# Antibody Fv variants against the SUMO ligase Pli1

Target, from the Schizosaccharomyces pombe E3 SUMO-protein ligase Pli1: YSRPFAPVVHSRIRFRKSPFYDILEQFNAPFVVPACVGTRNTISFSFHVTPPALSKLLNDPKQYRVYLFSTPSETIGFGNCLMEFPTPQMELRINNQVAHANYRRLKGKPGTTNPADITDLVSKYAGPPGNNVVIYYMNSTKSYSVVVCFVKVY

Starting Fv: VH: EVQLVESGGGLVQPGGSLRLSCAASGFTFSDFYIHWVRQAPGKGLEWVAYINPYTGYTRYADSVKGRFTISADTSKNTAYLQMNSLRAEDTAVYYCARWSINAFDIWGQGTLVTVSS VL: DIQMTQSPSSLSASVGDRVTITCRASQDINNYVAWYQQKPGKAPKLLIYRASSLQSGVPSRFSGSRSGTDFTLTISSLQPEDFATYYCQQYDKLPYTFGQGTKVEIK

The site on Pli1 includes a largely helical stretch from His48 to Asp60, a loop from Tyr125 to Gly130, and nearby Glu25, Gln63 and Tyr64. Binder residues are marked VH or VL, and unmarked residues belong to the target. Numbering is sequential along each chain and follows no antibody scheme.

All structures and binding outcomes here are computed predictions, not measurements. Each trial is compared with the parent, the best design so far.

## Trial 1: VH Asp31Ile/Tyr33Ile

Neither CDR-H1 residue has a steady target contact in the starting Fv. Swap in two isoleucines and the binder is predicted to bind much like the parent, which stays.

The pose shifts: VH Ile31 lies against Gln89 and makes backbone hydrogen bonds to Gln89 and Asn139, while VH Ile33 meets Thr39 and Met138. These contacts apparently bring no net benefit.

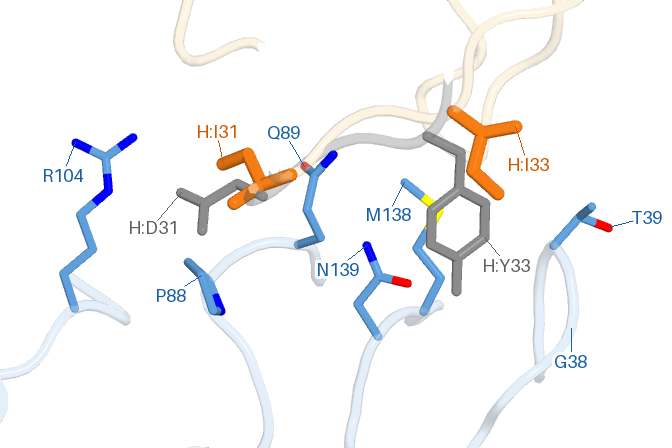
VH Asp31Ile/Tyr33Ile with Thr39, Gln89, Met138 and Asn139, showing old side chains in gray, new ones in orange and target residues in blue. Dashes in these pictures mark polar contacts in a single prediction; the text follows the consensus of the predictions, so the two can differ.

## Trial 2: VH Phe32Lys/Tyr33His

Both aromatic residues lack a stable partner on Pli1. The bottom line is poorer predicted binding, and the swaps are dropped.

In a shifted pose, VH His33 rests on Thr39 and hydrogen-bonds to Asn139, while VH Lys32 only grazes the target. An unpaired charge near the interface may be costly, but neither swap is tested alone.

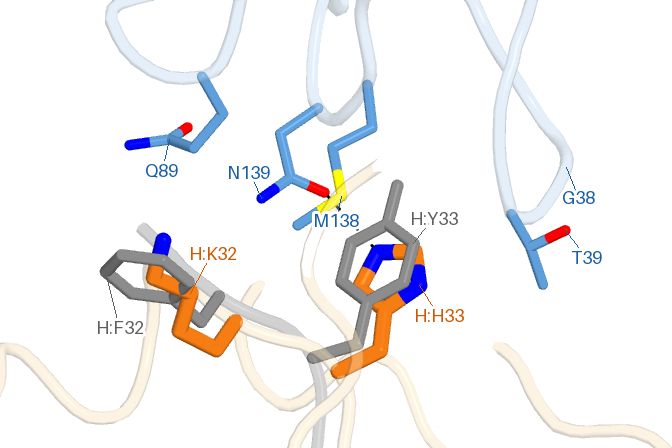
VH Phe32Lys/Tyr33His with Thr39, Gln89, Met138 and Asn139.

## Trial 3: VH Phe32Trp/VL Arg50Lys

Neither original residue engages the target consistently. For this binder, the pair hinders predicted binding and is not kept.

The Fv repositions, with VL Lys50 hydrogen-bonding to Asn59 and VH Trp32 brushing Ala126 and Gly127. The contacts do not explain the decline.

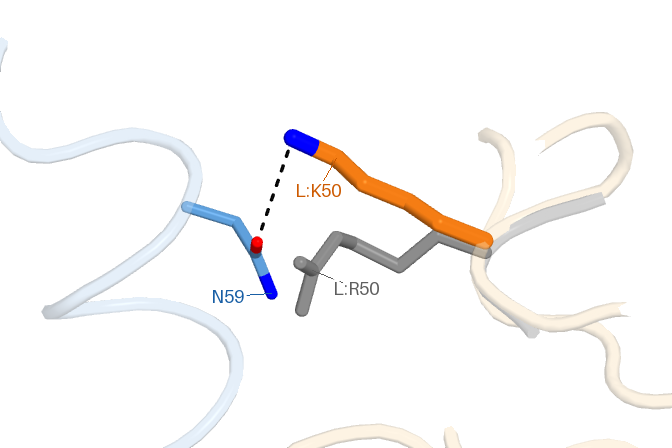
VL Arg50Lys beside Asn59, with the parent laid onto the new pose.

## Trial 4: VH Phe32Tyr/Ile101Tyr

These CDR-H1 and CDR-H3 residues have no lasting contacts in the parent. The variant's modelled grip is tighter than before, and it becomes the parent.

The pose changes. VH Tyr101 settles against Leu54, Leu58 and Tyr125, hydrogen-bonding through its backbone to Ser55 and through its side chain to the Ala126 backbone. Tyrosine plausibly suits this spot because its ring covers a hydrophobic patch while its hydroxyl reaches the loop. VH Tyr32 only skims Ala126, but the gain belongs to the pair.

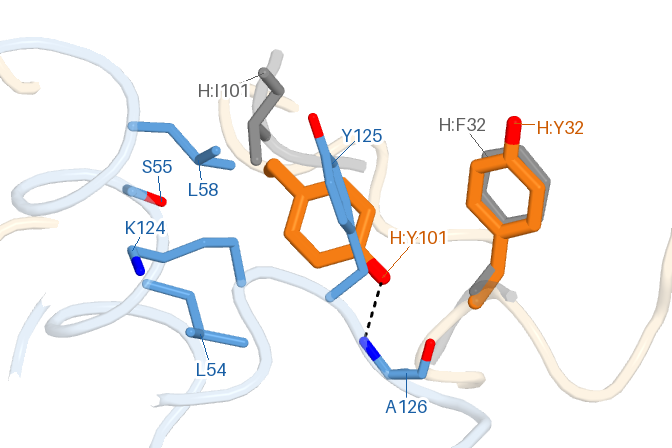
VH Phe32Tyr/Ile101Tyr with Leu54, Ser55, Leu58, Tyr125 and Ala126, the parent overlaid on the new pose.

## Trial 5: VL Arg50Gln

VL Arg50 now lies against Asn59, hydrogen-bonds to it and forms a salt bridge with Asp60. Swap in glutamine and the Fv ends up a far weaker predicted binder, so arginine stays.

No reliable pose emerges. Glutamine can hydrogen-bond but is shorter and neutral, so losing the salt bridge is a likely cause.

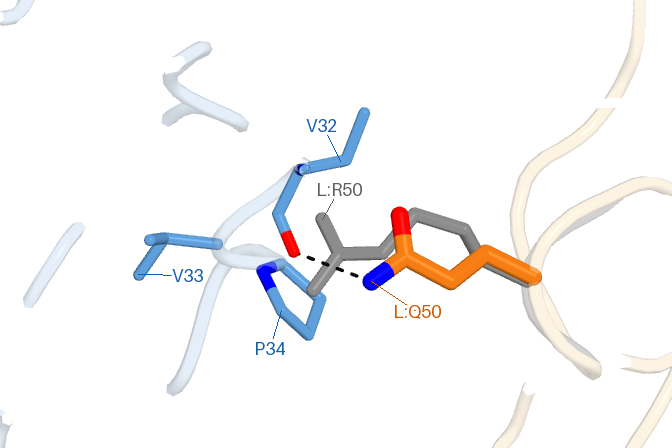
VL Arg50Gln with Val32, Val33 and Pro34, the parent overlaid on the new pose.

## Trial 6: VH Tyr32Phe/VL Leu94Ser

VH Tyr32 has slight contact with Ala126, and VL Leu94 sits against Pro52. The result is much poorer predicted binding, and the parent stands.

The variant cannot be placed with confidence. Serine may give up useful hydrophobic contact with Pro52, but removing the VH Tyr32 hydroxyl could also matter.

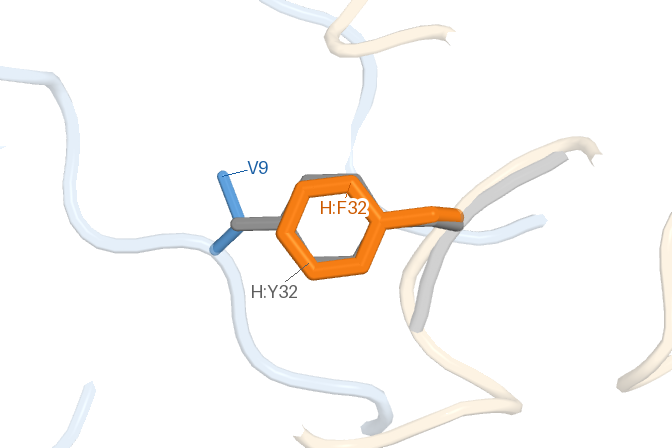
VH Tyr32Phe with Val9, the parent overlaid on the new pose.

## Trial 7: VL Asp92Asn

VL Asp92 holds Lys56 through a salt bridge and a backbone hydrogen bond. This swap greatly hinders predicted binding and is dropped.

The resulting pose is uncertain. Asparagine keeps nearly the same shape without the charge, suggesting that the pairing with Lys56 matters.

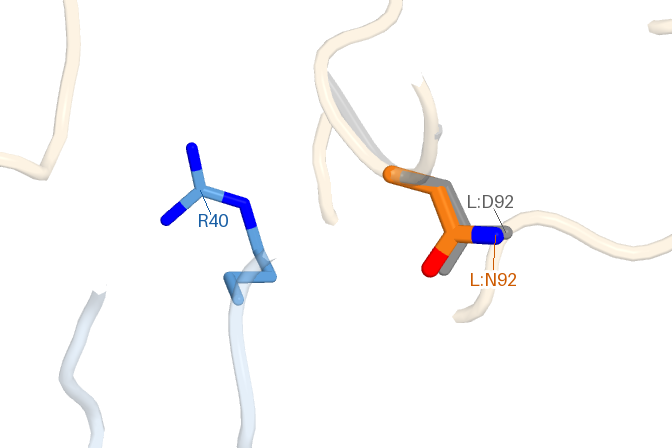
VL Asp92Asn with Arg40, the parent overlaid on the new pose.

## Trial 8: VL Lys93Asp

VL Lys93 only just reaches Pro52. The variant's predicted grip is tighter, and it becomes the parent.

VL Asp93 touches Pro52 just as lightly, while VH Asp31 and VH Asn52 gain hydrogen bonds to the Ala126 backbone. Local contacts do not explain the gain, though a more negative CDR-L3 may suit the region around Lys56.

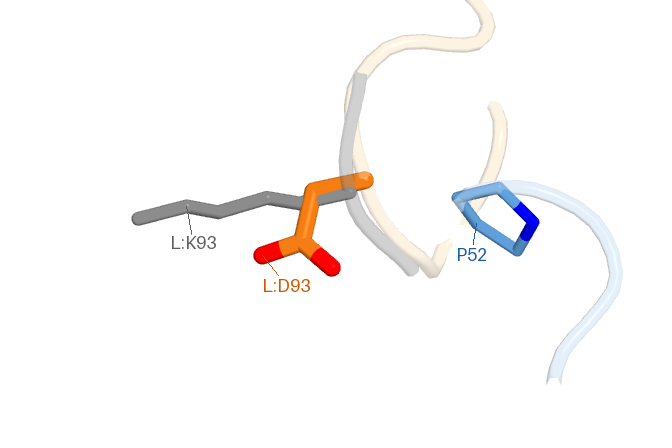
VL Lys93Asp beside Pro52.

## Trial 9: VL Tyr32Asp

VL Tyr32 lies along Lys56 and hydrogen-bonds to Asp60. Swap in aspartate and the Fv is predicted to be a weaker binder, so tyrosine stays.

VL Asp32 forms a salt bridge with Lys56, but the two newly gained Ala126 bonds disappear, as does the hydrogen bond from VL Arg50 to Asn59. The added charge probably cannot replace the ring's packing and may repel Asp60.

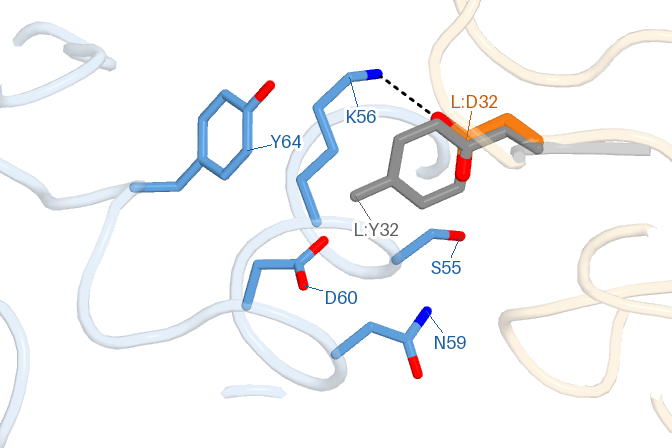
VL Tyr32Asp with Lys56, Asn59, Asp60 and Tyr64.

## Trial 10: VH Asn52Val

In CDR-H2, VH Asn52 rests on Ala126 and hydrogen-bonds to its backbone. The bottom line is far poorer predicted binding, and the swap is discarded.

There is no dependable pose to interpret. One possibility is that this position tolerates a wholly nonpolar side chain badly.

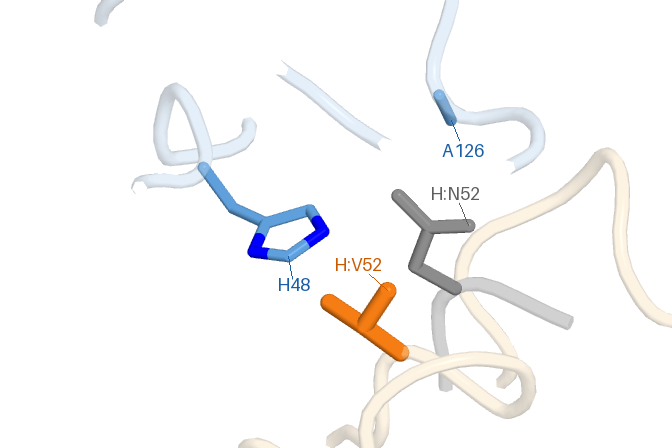
VH Asn52Val with His48 and Ala126.

## Trial 11: VH Asn52Thr

The same asparagine, bonded to Ala126, now becomes threonine. For this binder, the swap helps predicted binding and is carried forward.

VH Thr52 sits against His48. VH Asp31 gains packing and a hydrogen bond with Tyr125, and VH Tyr54 bonds to the Pro129 backbone, while some bonds to Ala126 and Gly127 go. The asparagine's own bond thus looks dispensable. Threonine resembles valine in shape, so its hydroxyl probably makes the difference, although it shows no hydrogen bond to Pli1.

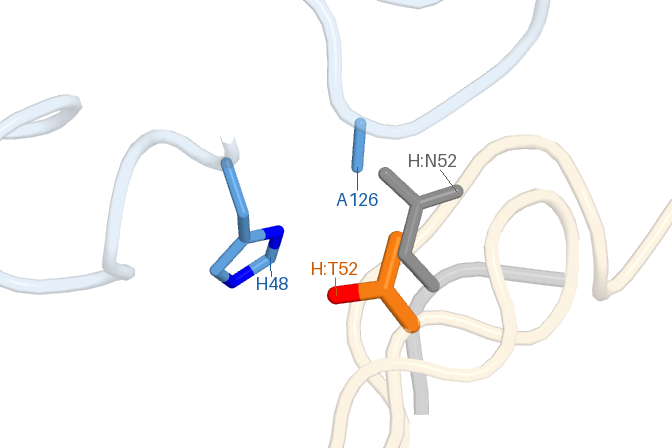
VH Asn52Thr with His48 and Ala126.

## Trial 12: VH Thr55Leu

VH Thr55 makes only glancing contact with His48. The variant's computed grip is far looser, and the parent stays.

VH Leu55 brushes Ala126, Pro129 and Gly130. Despite some new packing elsewhere, VH Asp31 loses Tyr125 and VH Tyr54 loses Gly127. The larger side chain may disturb how CDR-H2 sits against the target loop.

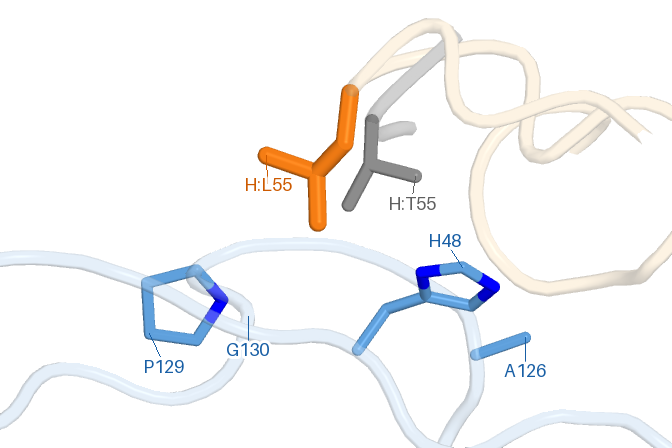
VH Thr55Leu with His48, Ala126, Pro129 and Gly130.

## Trial 13: VH Asp31Arg

VH Asp31 leans on Tyr125 and hydrogen-bonds to it. Swap in arginine and predicted binding ends up about level with the parent, which is retained.

VH Arg31 keeps the packing and makes a backbone-to-backbone bond with Ala126, while other contacts come and go. Tolerating a reversal suggests that charge matters little here.

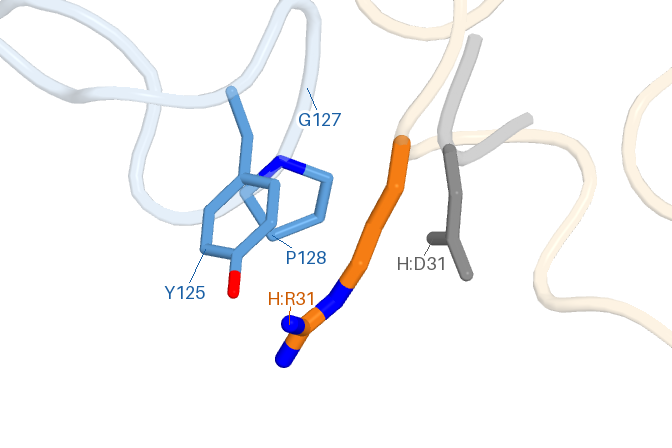
VH Asp31Arg with Tyr125, Gly127 and Pro128.

## Trial 14: VH Tyr50Trp/Tyr54Gly

VH Tyr50 hydrogen-bonds to His48 and rests on Pro51. VH Tyr54 covers Gly127 through Gly130 and bonds to the Pro129 backbone. The upshot is much poorer predicted binding, and neither swap is kept.

VH Trp50 contacts Thr50 and Pro51 without the His48 bond, and VH Gly54 has no steady partner. Removing the ring from the proline- and glycine-rich target loop is plausibly costly, but the two effects cannot be separated.

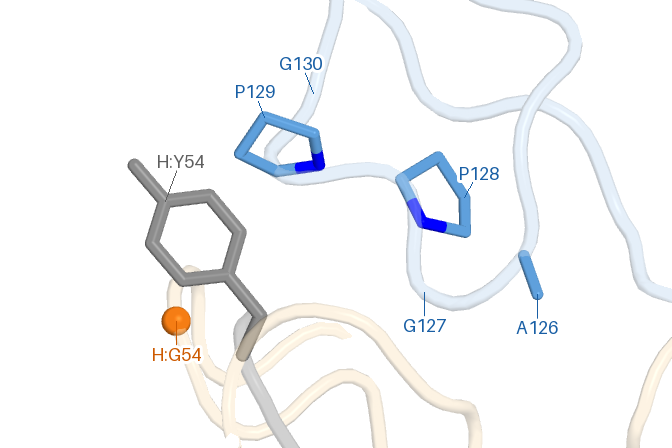
VH Tyr54Gly with the target loop from Ala126 to Gly130.

## Final design: VH Phe32Tyr/Asn52Thr/Ile101Tyr and VL Lys93Asp

The best design comes from trial 11 and includes the swaps from trials 4 and 8. It is predicted to bind far better than the start, with a confidently modelled interface.

Final Fv: VH: EVQLVESGGGLVQPGGSLRLSCAASGFTFSDYYIHWVRQAPGKGLEWVAYITPYTGYTRYADSVKGRFTISADTSKNTAYLQMNSLRAEDTAVYYCARWSYNAFDIWGQGTLVTVSS VL: DIQMTQSPSSLSASVGDRVTITCRASQDINNYVAWYQQKPGKAPKLLIYRASSLQSGVPSRFSGSRSGTDFTLTISSLQPEDFATYYCQQYDDLPYTFGQGTKVEIK

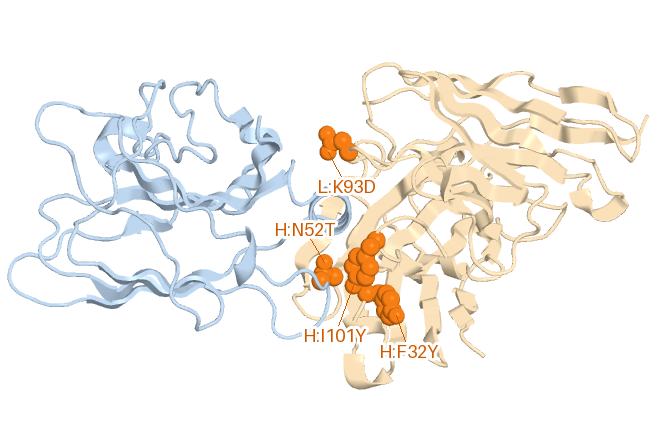
The final complex, with Pli1 in pale blue, the Fv in pale orange and side chains that differ from the start as orange spheres.

## What Pli1 wants from a binder

On VH, the predictions favor tyrosines that both pack and hydrogen-bond. VH Tyr101 links Leu54 and Leu58 to Ala126, VH Tyr54 covers the loop around Pro129, and VH Tyr33 and VH Tyr50 meet Pro51, though none is tested alone. Small, polar threonine is preferred at VH 52 and VH 55.

On VL, they favor complementary charges, with VL Arg50 facing Asp60, VL Asp92 facing Lys56, and aspartate over lysine at VL 93. The ring of VL Tyr32 is worth keeping against Lys56, as probably is hydrophobic VL Leu94 against Pro52.

They disfavor neutralizing either VL salt bridge, putting aspartate at VL 32, or placing valine at VH 52 or leucine at VH 55. VH 31 appears tolerant, but light contact alone does not mark a position as free to change.